# Designing a minibinder against a DUF952 domain-containing protein

The target is a DUF952 domain-containing protein from a Chloroflexota bacterium.

Target sequence: MVVHTLQTLRYGDLIYHILPRADWKTAKKTGDYRPASLESQGFIHFSRAEQVLQVAENFYSGMKDLLLLTVAVDKLKDEVRYEDLLGEGQFFPHLYGPLNLDAVVAVDQFSLDDTGKFALPQKA

Starting minibinder, the first current lead: SEEARERAKEIVKEAIQPLHEAREEVHEALEENEDDDELERIERRLDIMIEDLMMLFLLLDARRR

Here is the predicted structure of the unmutated complex.
Amino acid sequence: MVVHTLQTLRYGDLIYHILPRADWKTAKKTGDYRPASLESQGFIHFSRAEQVLQVAENFYSGMKDLLLLTVAVDKLKDEVRYEDLLGEGQFFPHLYGPLNLDAVVAVDQFSLDDTGKFALPQKA
Amino acid sequence: SEEARERAKEIVKEAIQPLHEAREEVHEALEENEDDDELERIERRLDIMIEDLMMLFLLLDARRR
Repeated sequence: MVVHTLQTLRYGDLIYHILPRADWKTAKKTGDYRPASLESQGFIHFSRAEQVLQVAENFYSGMKDLLLLTVAVDKLKDEVRYEDLLGEGQFFPHLYGPLNLDAVVAVDQFSLDDTGKFALPQKA
Repeated sequence: SEEARERAKEIVKEAIQPLHEAREEVHEALEENEDDDELERIERRLDIMIEDLMMLFLLLDARRR
């Protein structure tokens, strides 16, 4: 399968974001989520389902009180582009605008499991 | 060398955690002093530094040799 560098709908309709609980609390107060990357890079970093755990292990090791947002792409007000900015063959979803909170379809605690590893939240 | 890249990558990863901790402390202070413009600016700068370190990690993680 050839993956396009911009705007592909073949990855599925859900994307994921790890953030501290405190940042989610702030976003709910203000009505949308505007992390620093939106200002400094022009987009919000998201992950495909299969990318979440590697992101957690690489960037959030040792963190407490993390949440995992599940976001429906078709509910977003701004454009998602799947981009491989480093040219390494891994395409990540990037949201080019603030996250409208009504696109968030699940908010789960994102913590270490009994073995000390990050694990995706279990659903029914 | 490949070993030097792996050592640098580990150092960058280890640097991210203390910045997260500093950022959490600034955020807690802002919850108590919502109108503190200096703390807001410091929090934003910490967020940017964390994002930059994450990008550096990815650059070092990329196999080039």

All structures and outcomes described here were computed by models; none was measured in an experiment.

## Step 1: Aspartate 47 to alanine, methionine 54 to arginine, leucine 58 to methionine

When these three replacements were made together on the binder's second helix, contact with the target was predicted to persist essentially unchanged. Asp47 had packed against target Ala36, and Ala47 only grazed it. Met54 had lain on target Phe59 and Tyr60; Arg54 stayed there and added a hydrogen bond to Tyr60. Met58 kept Leu58's contacts with target Phe59 and Leu86. The new hydrogen bond may have offset the thinner contact at 47. The starting design remained the current lead.

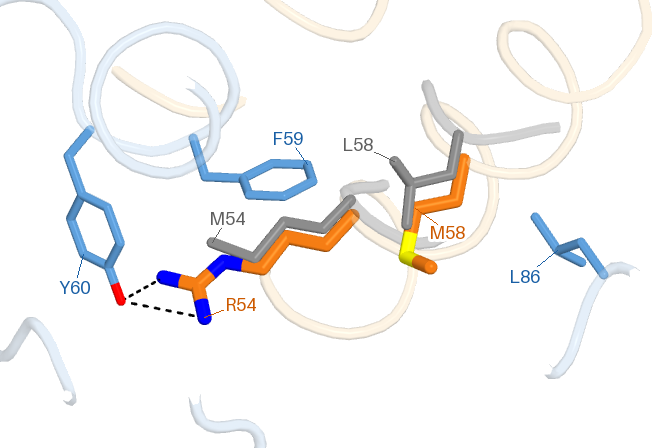
Close-up of methionine 54 to arginine and leucine 58 to methionine, with the old side chains gray, the new ones orange and target residues Phe59, Tyr60 and Leu86 blue. Dashes in these pictures mark polar contacts in a single prediction; a bond that most other predictions lack is treated as absent in the text.

## Step 2: Lysine 13 to arginine, glutamate 34 to glutamine, methionine 54 to isoleucine

The model suggested that this set, spread over helix 1, the loop and helix 2, hindered recognition of the target. In the lead, Lys13 hydrogen-bonded to the backbone of target Glu57 and packed on Asn58, Glu34 had no steady contact, and Met54 covered Phe59 and Tyr60. The variant had no dependable predicted placement, so its new contacts cannot be described. Arginine keeps lysine's positive charge, so the shorter isoleucine at 54 is perhaps the likelier weakness, though nothing here separated the three. The lead stayed as it was.

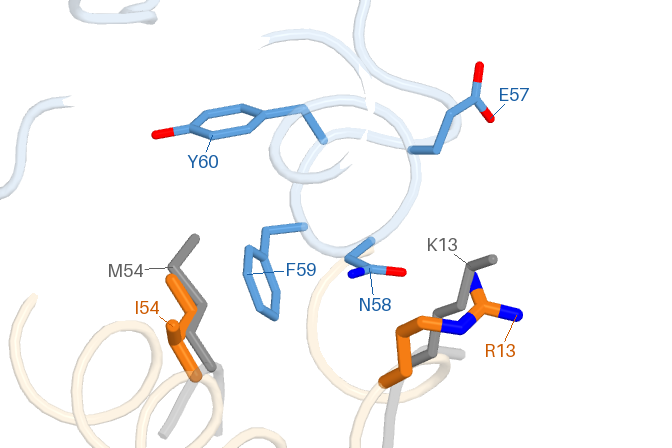
Close-up of lysine 13 to arginine and methionine 54 to isoleucine, with target residues Glu57, Asn58, Phe59 and Tyr60.

## Step 3: Aspartate 47 to alanine, methionine 54 to arginine

With these two helix 2 replacements, the overall complex seemed far more tightly bound, by prediction. Ala47 again only grazed target Ala36. Arg54 packed on target Phe59 and Tyr60, as methionine had, and now also hydrogen-bonded to the backbone of Phe59. Elsewhere, the binder's Gln17 settled on Gly62 and its His20 moved onto target Pro20, giving up Tyr60 and a hydrogen bond to the Phe59 backbone. Arginine probably suits this spot because its long chain can cover the aromatic residues while its charged end forms a hydrogen bond. Step 1 had the same pair plus Met58, so in that setting methionine at 58 appeared to cost the gain. This design became the current lead.

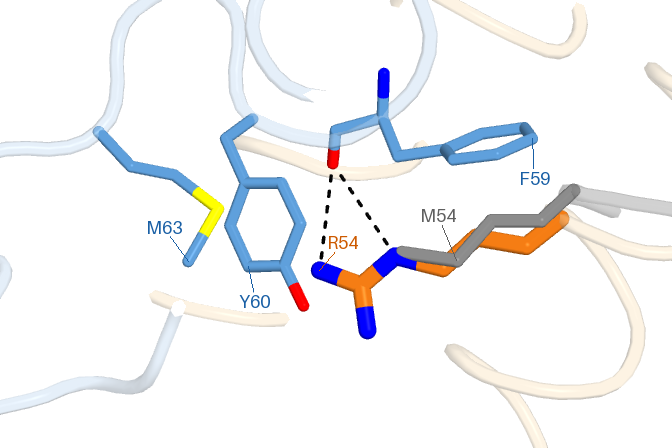
Close-up of methionine 54 to arginine, with target residues Phe59, Tyr60 and Met63.

## Step 4: Glutamate 51 to histidine, phenylalanine 57 to valine

Mutant with both helix 2 replacements: predicted target binding greatly diminished. Glu51 had packed on target Ala36 and Ser37; His51 kept Ser37 and added hydrogen bonds to Ser40 and Gln41. Phe57 had packed on Asn58 and Phe59, whereas Val57 reached only Phe59. The binder's Lys13 also lost its hydrogen bond to the Glu57 backbone, and Gln17 left Gly62. Since position 51 gained polar contacts, the smaller, non-aromatic side chain at 57 is a plausible source of the loss, but the two were not tested apart. The lead was kept.

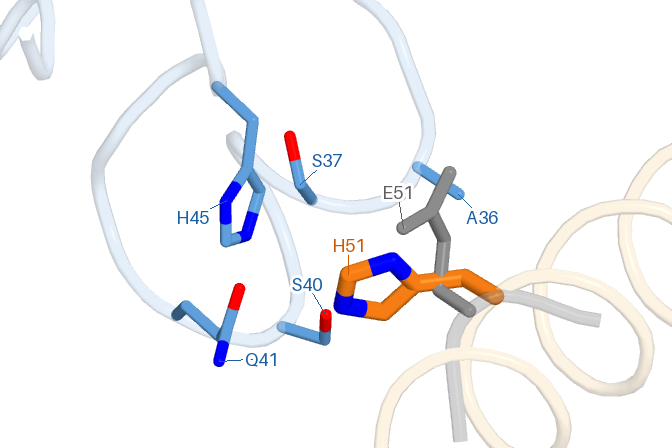
Close-up of glutamate 51 to histidine, with target residues Ala36, Ser37, Ser40, Gln41 and His45.

## Step 5: Methionine 55 to serine, leucine 59 to methionine

When these two helix 2 positions were replaced, contact with the target was expected to weaken greatly. Locally, little looked amiss: Met55 had only grazed target Gln41, while Ser55 hydrogen-bonded to it, and Met59 came near Leu86, where Leu59 had had no steady contact. The losses lay elsewhere. The binder's His20 left target Pro20, and Arg54 lost both its hydrogen bond to the Phe59 backbone and its packing on Tyr60. Why these changes should disturb Arg54 is not clear from the contacts. The lead did not change.

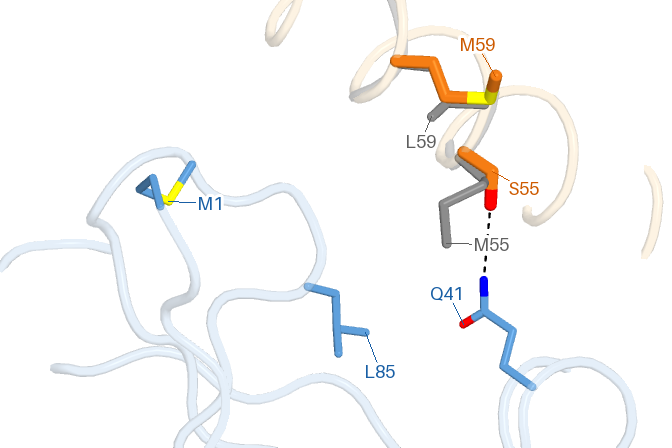
Close-up of methionine 55 to serine and leucine 59 to methionine, with target residues Met1, Gln41 and Leu85.

## Step 6: Arginine 44 to aspartate, glutamate 51 to aspartate

The model suggested that this pair, both on helix 2, hindered recognition of the target. Arg44 had lain at the edge of target Glu39; Asp44 made no steady contact. Glu51 had packed on Ala36 and Ser37, while the shorter Asp51 hydrogen-bonded to the backbone of Ser37 and gave up the packing. Placing a negative charge at 44, near the target's own negative Glu39, was probably unhelpful. The lead carried on unaltered.

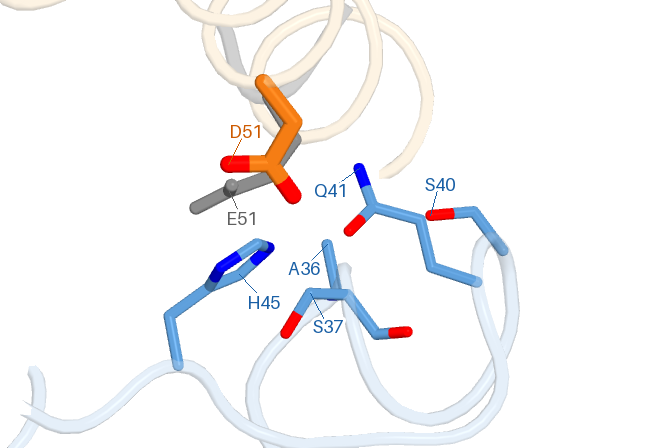
Close-up of glutamate 51 to aspartate, with target residues Ala36, Ser37, Ser40, Gln41 and His45.

## Step 7: Lysine 13 to glutamate, histidine 20 to isoleucine, arginine 65 to tyrosine

With these replacements, two on helix 1 and one in the closing loop, the complex seemed much more loosely bound in the model. In the lead, Lys13 hydrogen-bonded to the Glu57 backbone, His20 packed on target Pro20 and Met63, and Arg65 formed a salt bridge with Glu88. No reliable pose emerged for the variant. Two positive charges were lost near acidic target residues, a likely handicap, although the share of each replacement is unknown. The lead held.

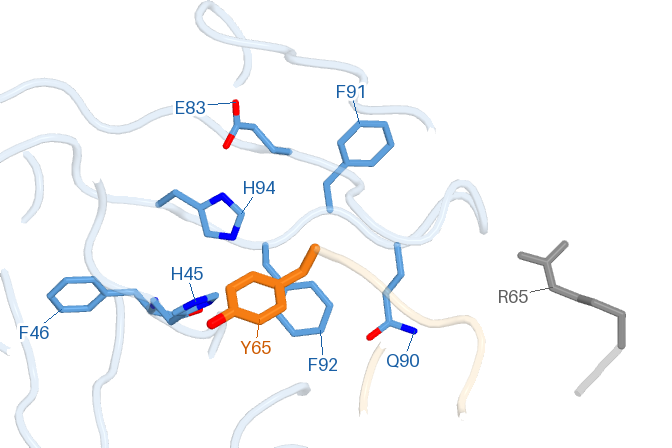
Close-up of arginine 65 to tyrosine, the variant laid onto the earlier design's pose, with nearby target residues including His45, Phe46, Glu83 and Phe91.

## Step 8: Lysine 13 to glutamate, arginine 23 to leucine, alanine 47 to isoleucine

Mutant with all three replacements: predicted target binding greatly diminished. Lys13 had its hydrogen bond to the Glu57 backbone, the binder's Arg23 on helix 1 had a salt bridge with target Asp23, and Ala47 on helix 2 only grazed Ala36. The variant's position on the target was too uncertain to read. Leucine carries no charge and cannot pair with Asp23, which may have contributed, as may the reversed charge at 13. The lead was retained.

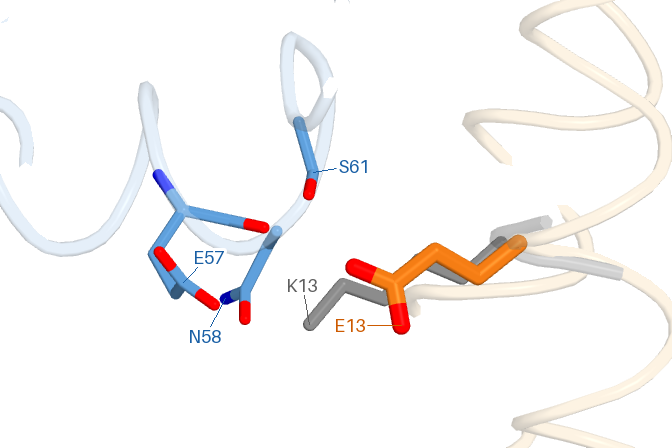
Close-up of lysine 13 to glutamate, the variant laid onto the earlier design's pose, with target residues Glu57, Asn58 and Ser61.

## Step 9: Arginine 23 to valine, arginine 44 to leucine, leucine 58 to phenylalanine

When these three were replaced, contact with the target was predicted to weaken greatly. Arg23 on helix 1 had been paired with target Asp23, Arg44 had lain near Glu39, and Leu58 had packed on Phe59 and Leu86, the last two from helix 2. Again the model gave no trustworthy placement. Both arginines gave way to uncharged side chains, so lost charge pairing is a reasonable suspect; the bulkier Phe58 cannot be judged separately. The lead was unchanged.

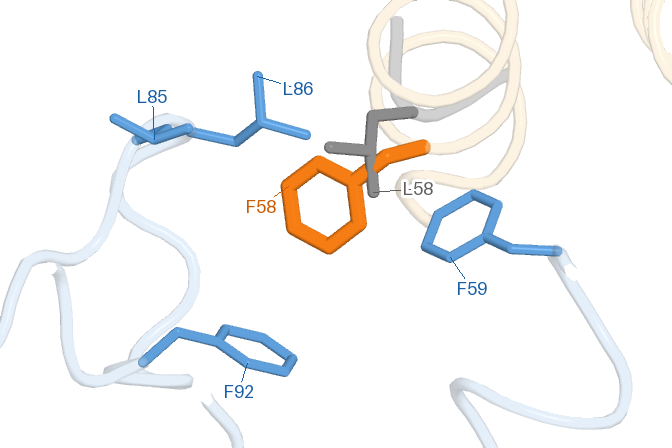
Close-up of leucine 58 to phenylalanine, with target residues Phe59, Leu85, Leu86 and Phe92.

## Step 10: Methionine 55 to valine, arginine 65 to glutamine

The model suggested that this pair, one on helix 2 and one in the closing loop, strongly hindered recognition of the target. Val55 packed on target Gln41, which Met55 had only grazed. Gln65 made no steady contact, where Arg65 had packed on Glu88 and formed a salt bridge with it. Lys13 also lost its hydrogen bond to the Glu57 backbone, while the binder's His27 gained packing on Ala22. Neutral glutamine cannot replace the salt bridge, which probably mattered. The lead remained in place.

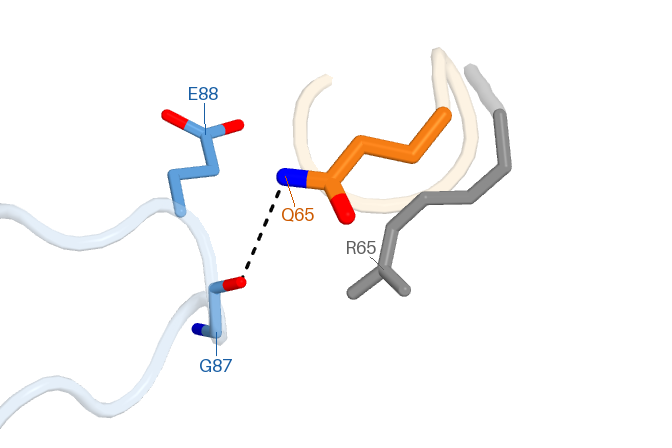
Close-up of arginine 65 to glutamine, the old binder laid onto the new pose, with target residues Gly87 and Glu88.

## Step 11: Glutamine 17 to phenylalanine, isoleucine 48 to leucine, methionine 55 to valine

With these replacements, one on helix 1 and two on helix 2, the overall complex seemed more tightly bound, by prediction. Gln17 had packed on target Gly62; Phe17 covered both Gly62 and Met63. Ile48 had touched Ser40, whereas Leu48 packed on Ala36 and Glu39. Val55 again packed on Gln41, and the binder's His27 on Ala22. The larger, greasier side chain at 17 likely helped, though the three came together. Val55 had also been present in step 10, so it does not by itself spoil a design. This became the current lead.

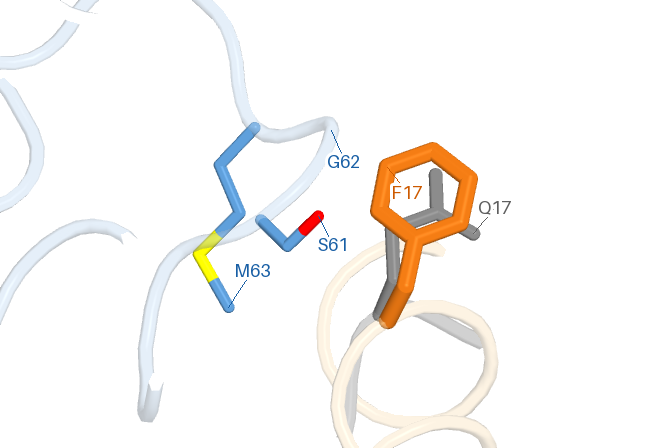
Close-up of glutamine 17 to phenylalanine, with target residues Ser61, Gly62 and Met63.

## Step 12: Lysine 9 to glutamine, leucine 58 to methionine

Mutant with both replacements: predicted target binding diminished. On helix 1, neither Lys9 nor Gln9 made steady contact with the target. On helix 2, Met58 packed on Phe59 and Leu86 just as Leu58 had. The contacts therefore do not explain the result. The lead stood.

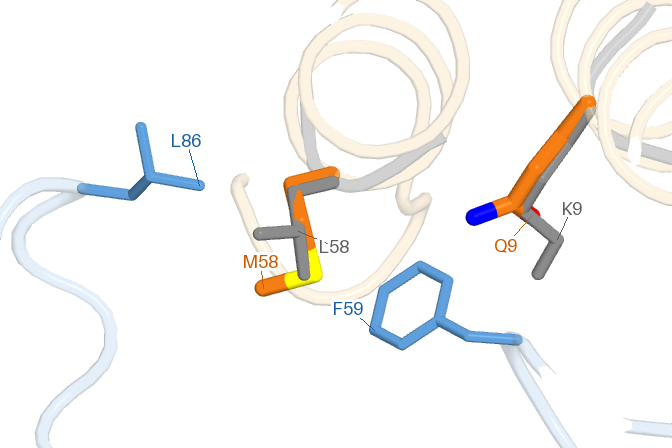
Close-up of leucine 58 to methionine and lysine 9 to glutamine, with target residues Phe59 and Leu86.

## Step 13: Histidine 20 to arginine, glutamate 40 to alanine, arginine 63 to methionine

When these replacements were made on helix 1, helix 2 and the closing loop, contact with the target was expected to weaken greatly. His20 had packed on target Pro20 and Met63; Arg20 packed on Tyr60 and Met63 and hydrogen-bonded to the Phe59 backbone. Arg54, however, lost that same hydrogen bond and its packing on Tyr60. Position 40 touched nothing before or after, and Met63 lost the hydrogen bond that Arg63's backbone had made to Glu88. Two arginines may have competed for one site. The lead was not replaced.

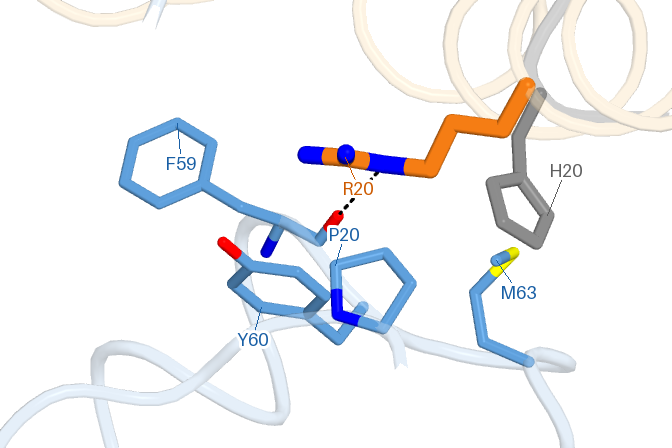
Close-up of histidine 20 to arginine, with target residues Pro20, Phe59, Tyr60 and Met63.

## Step 14: Lysine 13 to arginine, leucine 58 to methionine

The model suggested that this pair, on helices 1 and 2, did not noticeably affect recognition of the target. Arg13 packed on Asn58 as Lys13 had, in keeping with their shared charge. Met58 held Phe59 but lost Leu86, and the binder's Glu51 exchanged its packing on Ala36 for a hydrogen bond to His45. The lead stayed put.

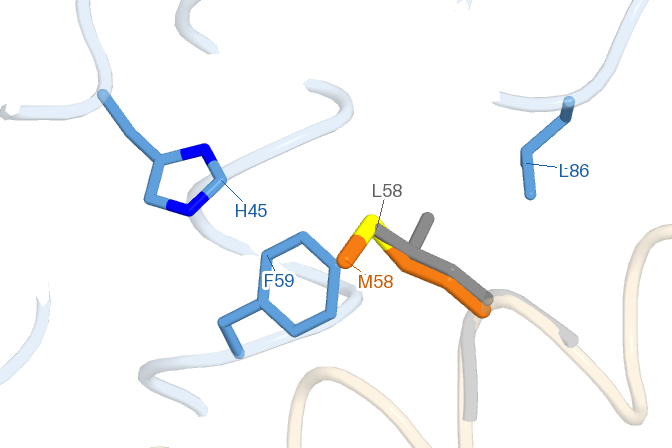
Close-up of leucine 58 to methionine, with target residues His45, Phe59 and Leu86.

## Step 15: Lysine 13 to arginine, glutamate 24 to leucine, histidine 27 to methionine

With these three helix 1 replacements, the overall complex seemed more tightly bound in the model's estimate. Lys13 had packed on Asn58; Arg13 instead hydrogen-bonded to the Glu57 backbone and to Ser61. Leu24 moved from the edge of target Pro20 to the edge of Ala22, and Met27 packed on Ala22 as His27 had. The added hydrogen bonds at 13 are the clearest gain, but the replacements were not separated. This design became the current lead.

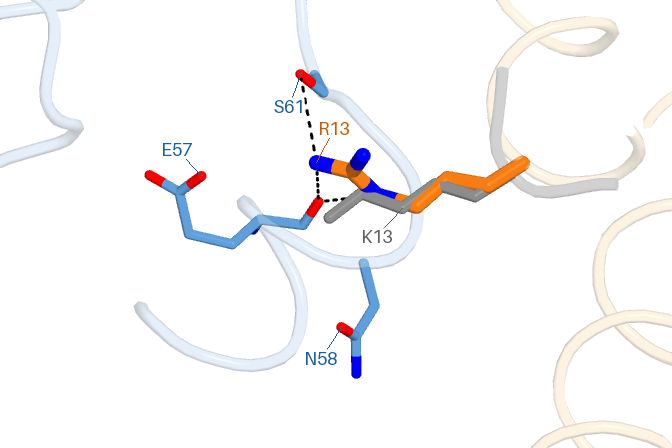
Close-up of lysine 13 to arginine, with target residues Glu57, Asn58 and Ser61.

## Step 16: Alanine 4 to glutamate, leucine 59 to isoleucine

Mutant with both replacements: predicted target binding preserved. Position 4 on helix 1 and position 59 on helix 2 made no steady contact with the target before or after, which fits the lack of effect. The lead from step 15 was kept.

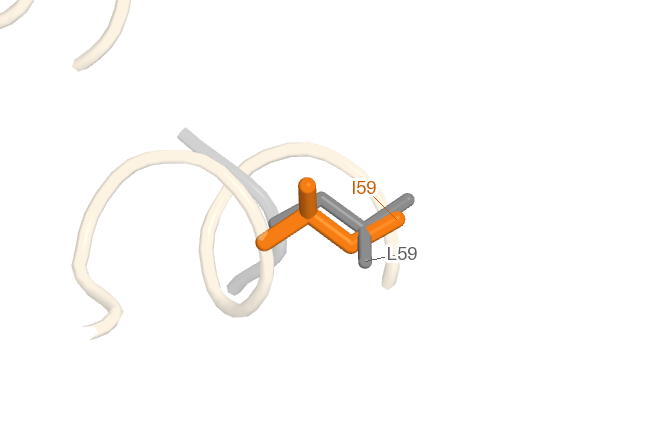
Close-up of leucine 59 to isoleucine, where no target residue is close enough to be drawn.

## The final design

The best design was the one from step 15, predicted to bind far better than the starting minibinder.

Final sequence: SEEARERAKEIVREAIFPLHEARLEVMEALEENEDDDELERIERRLALMIEDLRVLFLLLDARRR

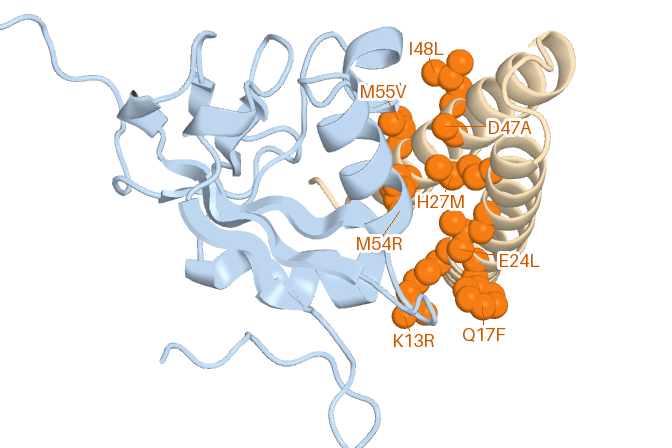
The whole final complex, with the target pale blue, the binder pale orange and the side chains that differ from the start shown as orange spheres.

## What this target wants from a binder

The predictions favor two helices that share the work around the target's Phe59 to Met63 stretch. On helix 2, position 54 wants a long arginine that can pack on Phe59 and Tyr60 and hydrogen-bond to the Phe59 backbone. Beside it, Phe57 and Leu58 are best left alone: the smaller valine at 57 appeared in a much weaker design, and methionine at 58 never brought a gain.

On helix 1, position 13 wants a positive charge. Arginine was in the final improvement, though not in every set a help, and glutamate appeared only in much weaker designs. Phenylalanine at 17 is favored over Gln17 for covering Gly62 and Met63, with the caution that it arrived in company. Arg23 should keep its charge opposite target Asp23, since both uncharged substitutes came with large predicted losses. His20 is also safer kept.

Near Ala36, leucine at 48 and the original glutamate at 51 look suitable. The closing loop's Arg65 seems worth keeping, although its contact with Glu88 is absent from the final interface. Above all, the predictions advise against removing positive charge near the target's acidic residues, or trimming the side chains that cover Phe59.